The starting design is an 89-residue helical minibinder that lays its third and fourth helices against a 2Fe-2S ferredoxin-type domain-containing protein from Pseudomonadota.

Target sequence: MLGCFLLIKVIFITDSDGKEFIVNCPSGKTLMEVAYKNNIPGIIAECGGACACATCHVIIDDDWIEHVELPNSMEDDMLDFAYDRQENSRLSCQIKLDERLNGLIVHIPPKQN

Starting binder: SEEAEMVRLMRRLVQEYVDRNPLPEQIRAFFLSPDFHEKLENRFLKHFREAKAKGMSRKEIVRMLREWSENMLRKFMEMMLQQMARAAQ

In silico complex, binder last:
């Protein structure tokens, strides 16, 4: 799409049931902010359960791994607190959306804990 | 042992952070939970072992681990506060 819309498309796939949630958002938002605004299930786990503060854990789709930067040292440490961490796990609060990520596909794990 | 001393240091640092900072009860309970302590201990000891392998002095290792622990706890607190604030909207 041409830049005249200034929107980034993001596709959330809930791995529990395979449902897709397609959202359009402004460049510059974090993936977590977009998920909150659009009530995406499974990313907004309550911290009140004391299960894990890394409840913004997402899995980058295989087709998008090379487009998303690897986690830095601090995020890498925090990801070990996430349930069932995988190689392409990221914290959605650490992914800032821009035009290079237009069409980004992320998976929401079936459990955040 | 030396690793046992490091685990005691970690637990003291967590307690000091909780005592020093006005935290919502959910965050305080999370930081004091056995599950969080176990996971934090594993990463704490990993960084300890790596620093030793690089030849860092004991004093420099303790300083680094204090800073690492502070940063970890602060980042977790910030993430949890942000999530709680957004859930209330």

On helix 3, the binder's Phe36, Lys39 and Leu40 gather around target Phe81, while its Arg43 forms salt bridges with target Asp76, Asp77 and Asp80. Helix 4 runs across the target's Met74 and Met78 toward its Met32, Glu33 and Tyr36. All structures here are computed, and each mutation's effect is inferred from a predicted interface rather than measured. Every variant is made from, and compared with, the best binder so far, called the reference.

How does Leu40Met/Asn71Glu compare with the start? It ranks higher and becomes the reference. On helix 3, Met40 keeps the leucine's contact with target Phe81. On helix 4, Glu71 rests against target Met74, which the shorter asparagine only grazed. The extra reach may help, but neither mutation is tested alone.

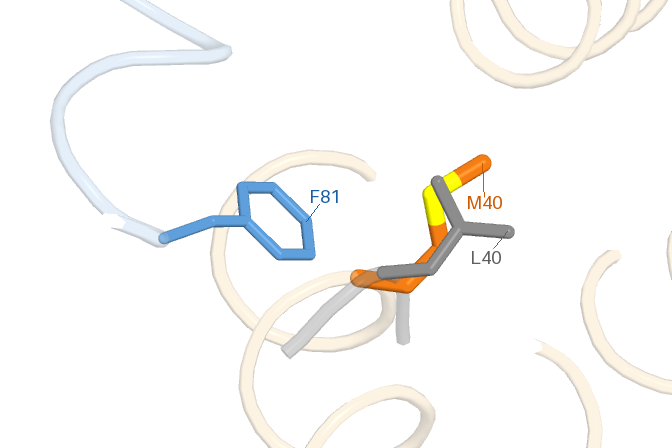
Leu40Met beside target Phe81, with the old side chain gray, the new one orange and the target blue. In every panel, a dashed line is a polar contact in that particular model; the discussion ignores those that don't recur across predictions.

What does Arg86Met do near the end of helix 4? It comes out ahead in the prediction and is carried forward. In the reference, the arginine lies against target Tyr36. Methionine keeps that contact and adds the target's Met32 and Glu33, while binder Met79 and Gln82 gain contacts too. A flexible, uncharged chain seems to suit this partly nonpolar patch.

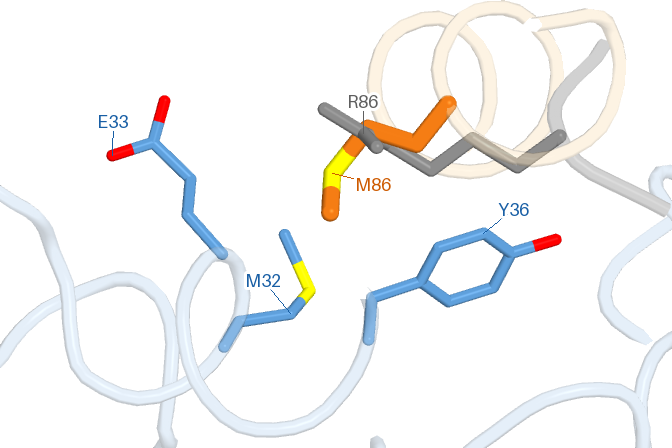
Arg86Met with target Met32, Glu33 and Tyr36.

How does Lys39Met fare on helix 3? The variant ranks far lower. Both side chains lie against target Phe81, but only lysine can donate a hydrogen bond to its backbone. Since this is the only mutation, losing that bond, or the charge that goes with it, is the likely cost. Lys39 stays.

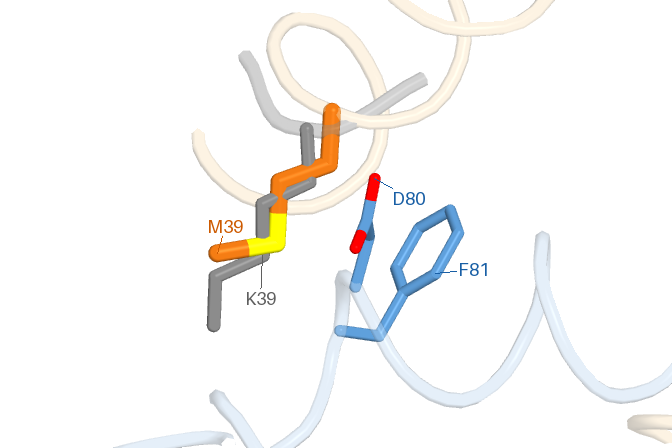
Lys39Met with target Asp80 and Phe81.

What follows from Glu71Lys/Lys75Arg/Gln83Lys/Ala87Ile, all on helix 4? This set falls behind and is dropped. Binder Arg75 gains a hydrogen bond to target Gln94, and binder Lys83 one to the backbone of target Thr55. Against that, Lys71 loosens the contact with target Met74, and Ile87 trades a backbone hydrogen bond to target Tyr36 for packing with that ring and target Ile44. The cause cannot be singled out, but new hydrogen bonds evidently do not guarantee a gain.

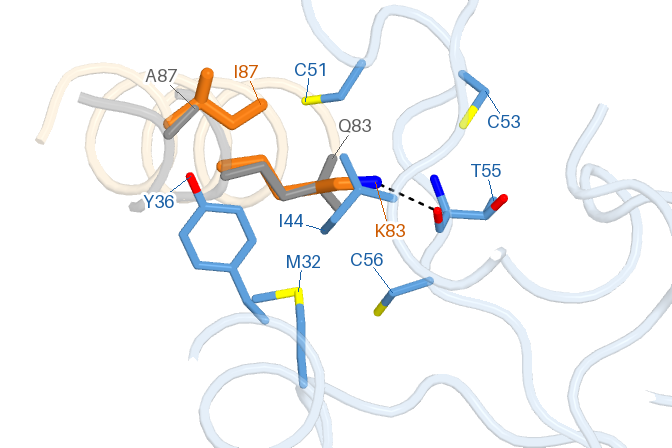
Gln83Lys and Ala87Ile, with target residues including Met32, Tyr36, Ile44 and Thr55.

Where does Arg43Leu/Phe76Ile land? It ranks lower, so the reference stands. Leu43 gives up the arginine's salt bridges, although binder Lys46 now pairs with target Asp80. On helix 4, Phe76 had spanned the target's Ala54, Thr55, Met78 and Phe81, whereas the smaller isoleucine only brushes the last two. Either loss could account for the result.

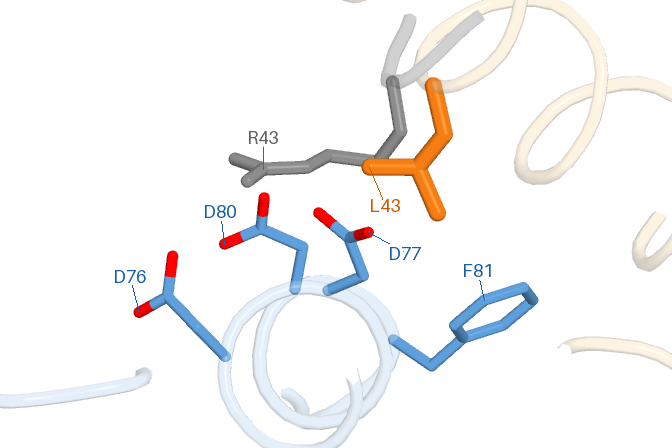
Arg43Leu with target Asp76, Asp77, Asp80 and Phe81.

And Pro22Asp/Phe30Tyr/Arg43Val/Met72Leu? It comes out ahead, and all four mutations enter the reference. Val43 sits against target Asp77 and Phe81, while binder Lys46 takes up salt bridges with target Asp77 and Asp80, plausibly standing in for the arginine. Leu72 on helix 4 keeps the target's Met74 and Phe81 but lets go of its Asp77 and Met78. Tyr30 on helix 2 only skims the target, and loop position 22 has no lasting contact before or after. Credit cannot be divided, but Arg43 is dispensable here, which casts suspicion on Phe76Ile in the previous variant.

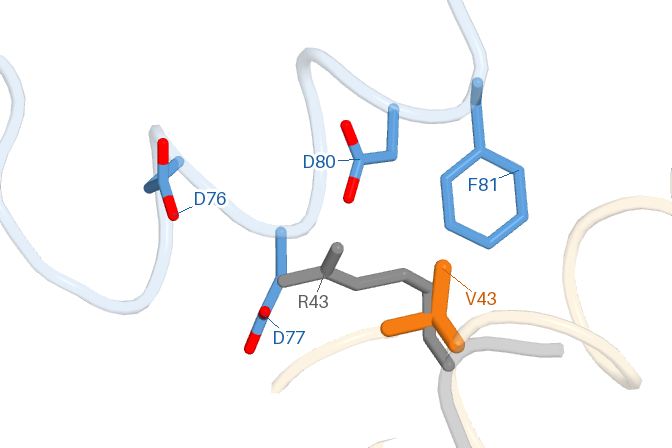
Arg43Val with target Asp76, Asp77, Asp80 and Phe81.

What is the effect of Tyr30Phe/Phe76Leu/Met79Phe/Gln82Arg? The prediction puts it far behind. Leu76 retains target Met78 but loses target Ala54 and Phe81, and the bulkier Phe79 shifts from the target's Cys53 and Met78 to its Ala54 and Thr55. Neither a salt bridge from Arg82 to target Glu33 nor closer contact by Phe30 compensates. Disturbed packing along helix 4 is a reasonable explanation.

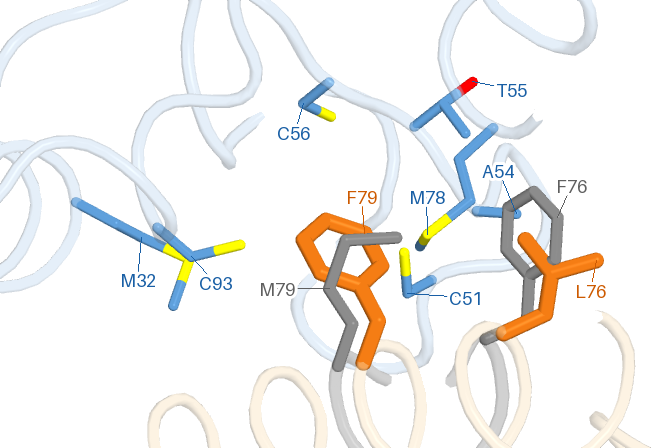
Met79Phe and Phe76Leu, with target residues including Ala54, Thr55, Met78 and Cys93.

How does Glu71Asn/Leu72Phe/Phe76Ile/Met79Ile rank? Lower than the reference. Phe72 touches more of the target than leucine did, but Asn71 nearly loses target Met74, Ile76 keeps only target Met78, and Ile79 leaves target Cys53. The hydrogen bond from binder Lys39 also disappears. Removing the ring at position 76 again accompanies a decline, though other mutations may share the blame.

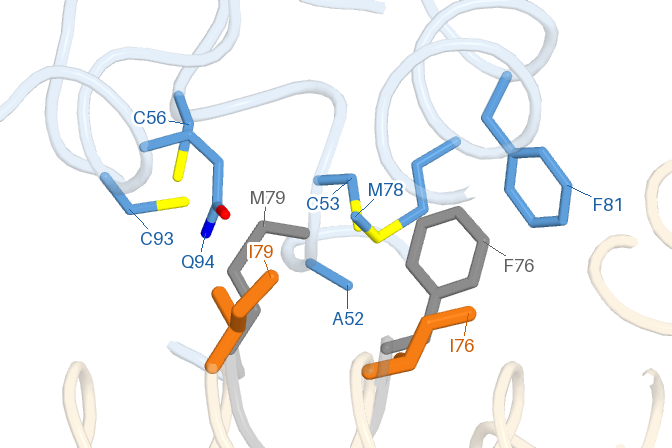
Met79Ile and Phe76Ile, with target residues including Cys53, Met78, Phe81 and Cys93.

What does Ala87Met change at the tip of helix 4? The ranking hardly moves, and alanine stays. Methionine reaches target Tyr36 and Ile44, where alanine only grazed the tyrosine. Binder Gln26, Met79 and Gln82 lose contacts, however, which may cancel the gain.

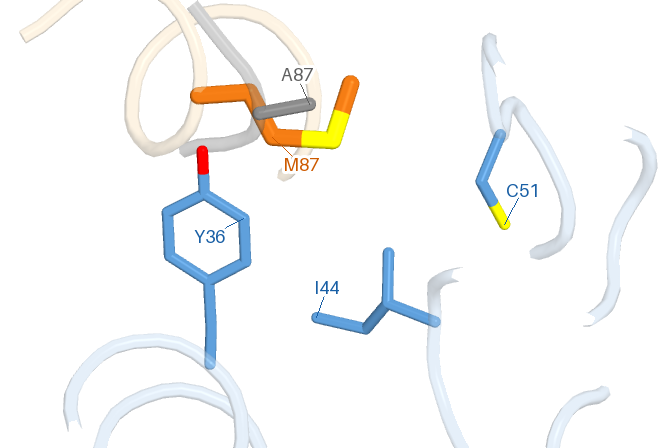
Ala87Met with target Tyr36, Ile44 and Cys51.

Where does Tyr30Arg/Leu72Phe/Phe76Ile/Ala87Ser stand? It comes out far behind. Arg30 and Ser87 remain at the fringe, and Phe72 again broadens its contact, while Ile76 loses target Ala54. On helix 3, Lys39 loses its hydrogen bond and Lys46 its salt bridge to target Asp77. Moving the ring from position 76 to 72 may unsettle these polar links, although Arg30 or Ser87 could also contribute.

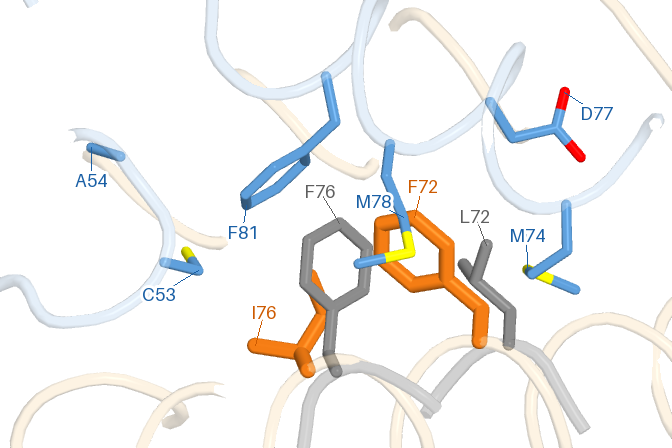
Leu72Phe and Phe76Ile, with target residues including Ala54, Met74, Met78 and Phe81.

What happens with Lys39Glu/Glu71Met? It ranks far lower. The binder cannot be placed reliably, so there are no new contacts to read. Glu39 could not donate the lysine's hydrogen bond to target Phe81, and it would bring negative charge toward an acidic surface. That reading agrees with Lys39Met, though replacing Glu71 beside target Met74 may matter too.

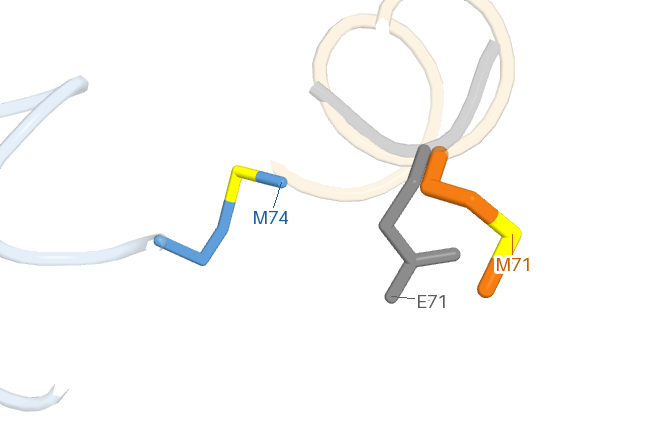
Glu71Met beside target Met74, with the variant laid onto the reference pose.

Does Gln26Asn on helix 2 alter the ranking? The variant comes out about level and is not kept. The shorter amide still meets target Ala50, suggesting some freedom in side-chain length at this edge, even though binder Val43 slips off target Phe81.

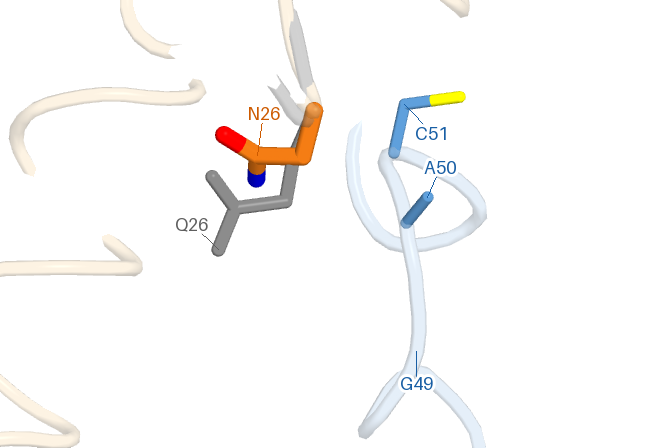
Gln26Asn with target Gly49, Ala50 and Cys51.

What about Gln82Thr/Met84Leu? It roughly ties with the reference, which stays. Threonine preserves the contact with target Met32, and Leu84 gives up only a faint touch on target Gly49. Neighbors on helix 4 shed some packing without evident cost. Both positions appear tolerant of these replacements.

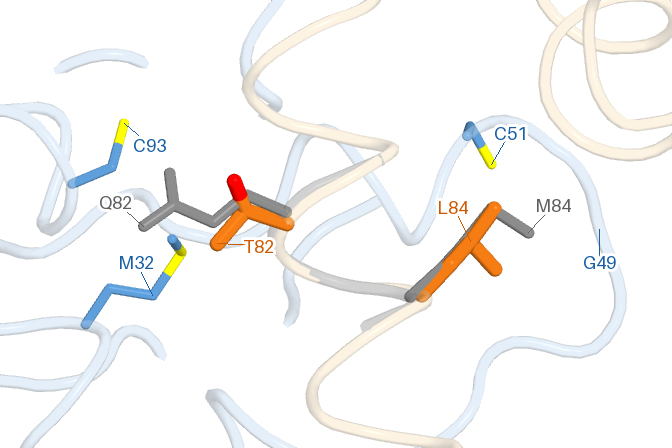
Gln82Thr and Met84Leu with target Met32, Gly49, Cys51 and Cys93.

How does Lys75Asn compare? It ranks about the same and is left aside. Asparagine maintains the contact with target Met78 and adds target Met74. Unlike binder Lys39, this lysine makes no hydrogen bond across the interface, which may be why it can be spared.

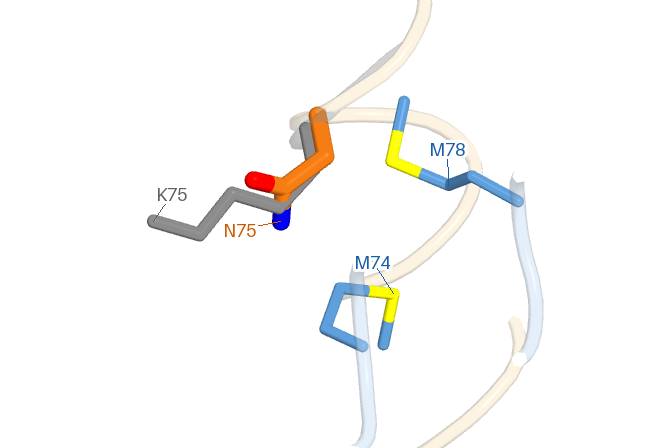
Lys75Asn with target Met74 and Met78.

What comes of Gln26Met/His47Asn/Glu71Trp/Ala87Ile? It falls far behind in the prediction, which settles on no trustworthy arrangement of the complex. In the reference, His47 on helix 3 hydrogen-bonds to target Asp77, and Glu71 lies against target Met74. Asparagine might fall short of that bond and tryptophan might crowd the methionine, but without reliable contacts these remain guesses.

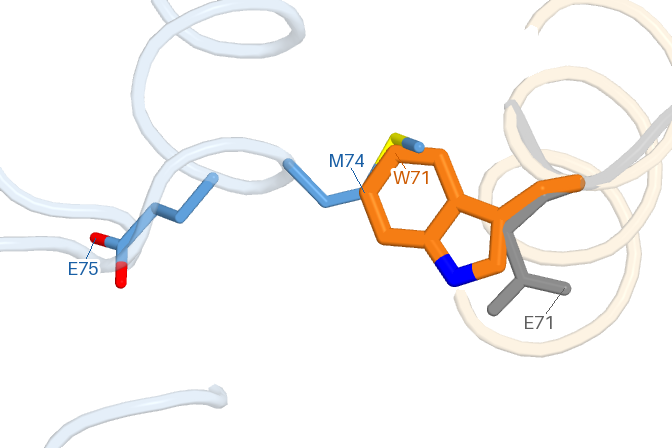
Glu71Trp near target Met74 and Glu75, with the variant laid onto the reference pose.

Where does Leu72His/Met86Leu place? Far below the reference. Leu86 meets the same target residues as methionine did, and His72 adds target Asp77 and Met78 to the leucine's contacts, so the contacts alone do not explain the drop. One possibility is the cost of burying a polar imidazole among the target's Met74, Met78 and Phe81. Another is a poorer fit for branched Leu86.

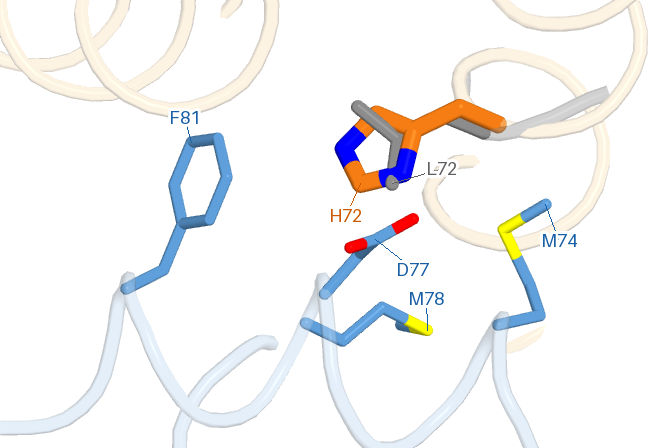
Leu72His with target Met74, Asp77, Met78 and Phe81.

What does Met80Leu do on helix 4? The result is essentially unchanged, and methionine is retained. The contact moves from target Cys53 to the adjacent Ala54, so either nonpolar side chain seems adequate.

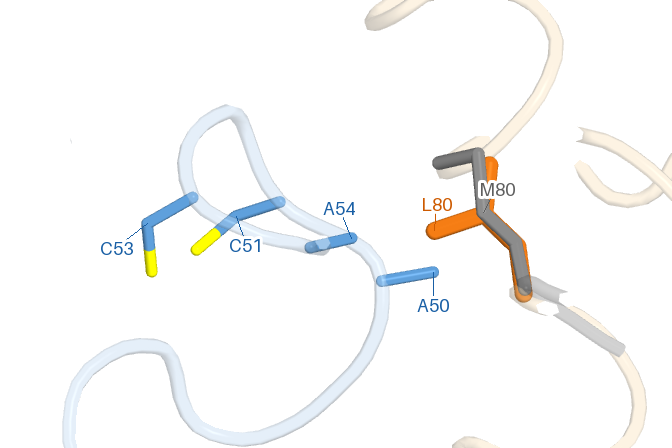
Met80Leu with target Ala50, Cys51, Cys53 and Ala54.

How does Lys75Ala/Gln82Glu fare? It runs about even with the reference and does not replace it. Even alanine at position 75 touches target Met74 and Met78, and Glu82 lies against target Met32 as glutamine did. This agrees with the tolerance seen earlier at both positions.

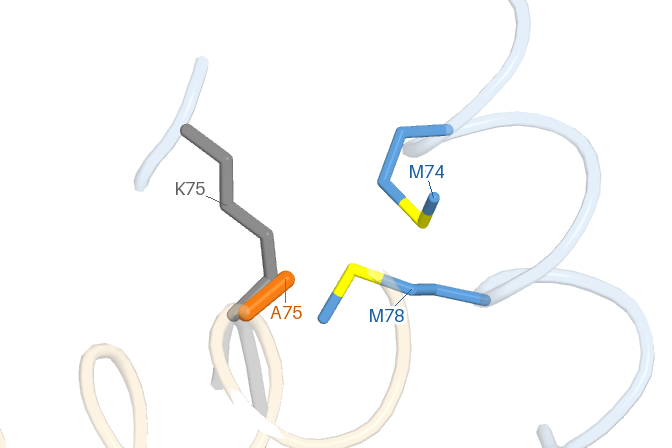
Lys75Ala with target Met74 and Met78.

The best design overall carries Pro22Asp/Phe30Tyr/Leu40Met/Arg43Val/Asn71Glu/Met72Leu/Arg86Met. It ranks far higher than the start, and its interface is predicted with confidence.

Its sequence: SEEAEMVRLMRRLVQEYVDRNDLPEQIRAYFLSPDFHEKMENVFLKHFREAKAKGMSRKEIVRMLREWSEELLRKFMEMMLQQMAMAAQ

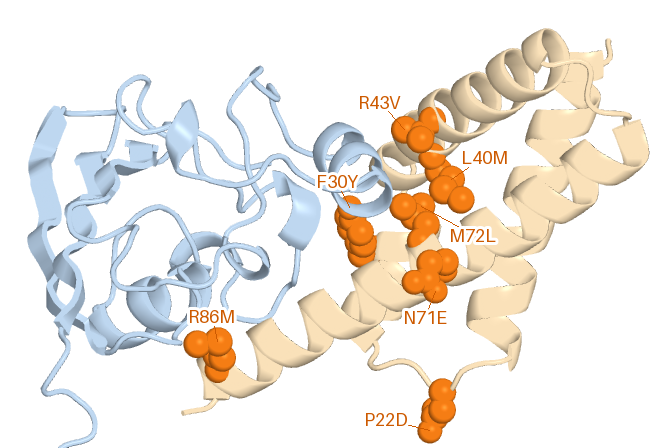
The whole final complex, with the target pale blue, the binder pale orange and the side chains that differ from the start as orange spheres.

The predictions favor a binder that covers the target's Met74, Met78 and Phe81 with nonpolar side chains. In the best design these are Phe36, Met40 and Val43 on helix 3, and Leu72, Phe76 and Met79 on helix 4, with Glu71 alongside. The clearest preferences, each isolated by a single mutation, are lysine at binder position 39, bonding to the backbone of target Phe81, and methionine at 86, against target Met32, Glu33 and Tyr36. The target's acidic patch has polar partners as well: binder Lys46 pairs with its Asp77 and Asp80, and binder His47 and Trp68 hydrogen-bond to its Asp77.

Binder positions 26, 75, 80, 82, 84 and 87 accept some substitutions with little effect. The predictions argue against replacing Lys39 and, less directly because the mutations came in groups, against removing the ring at 76, putting histidine or phenylalanine at 72, placing a branched or aromatic residue at 79, or giving up Glu71.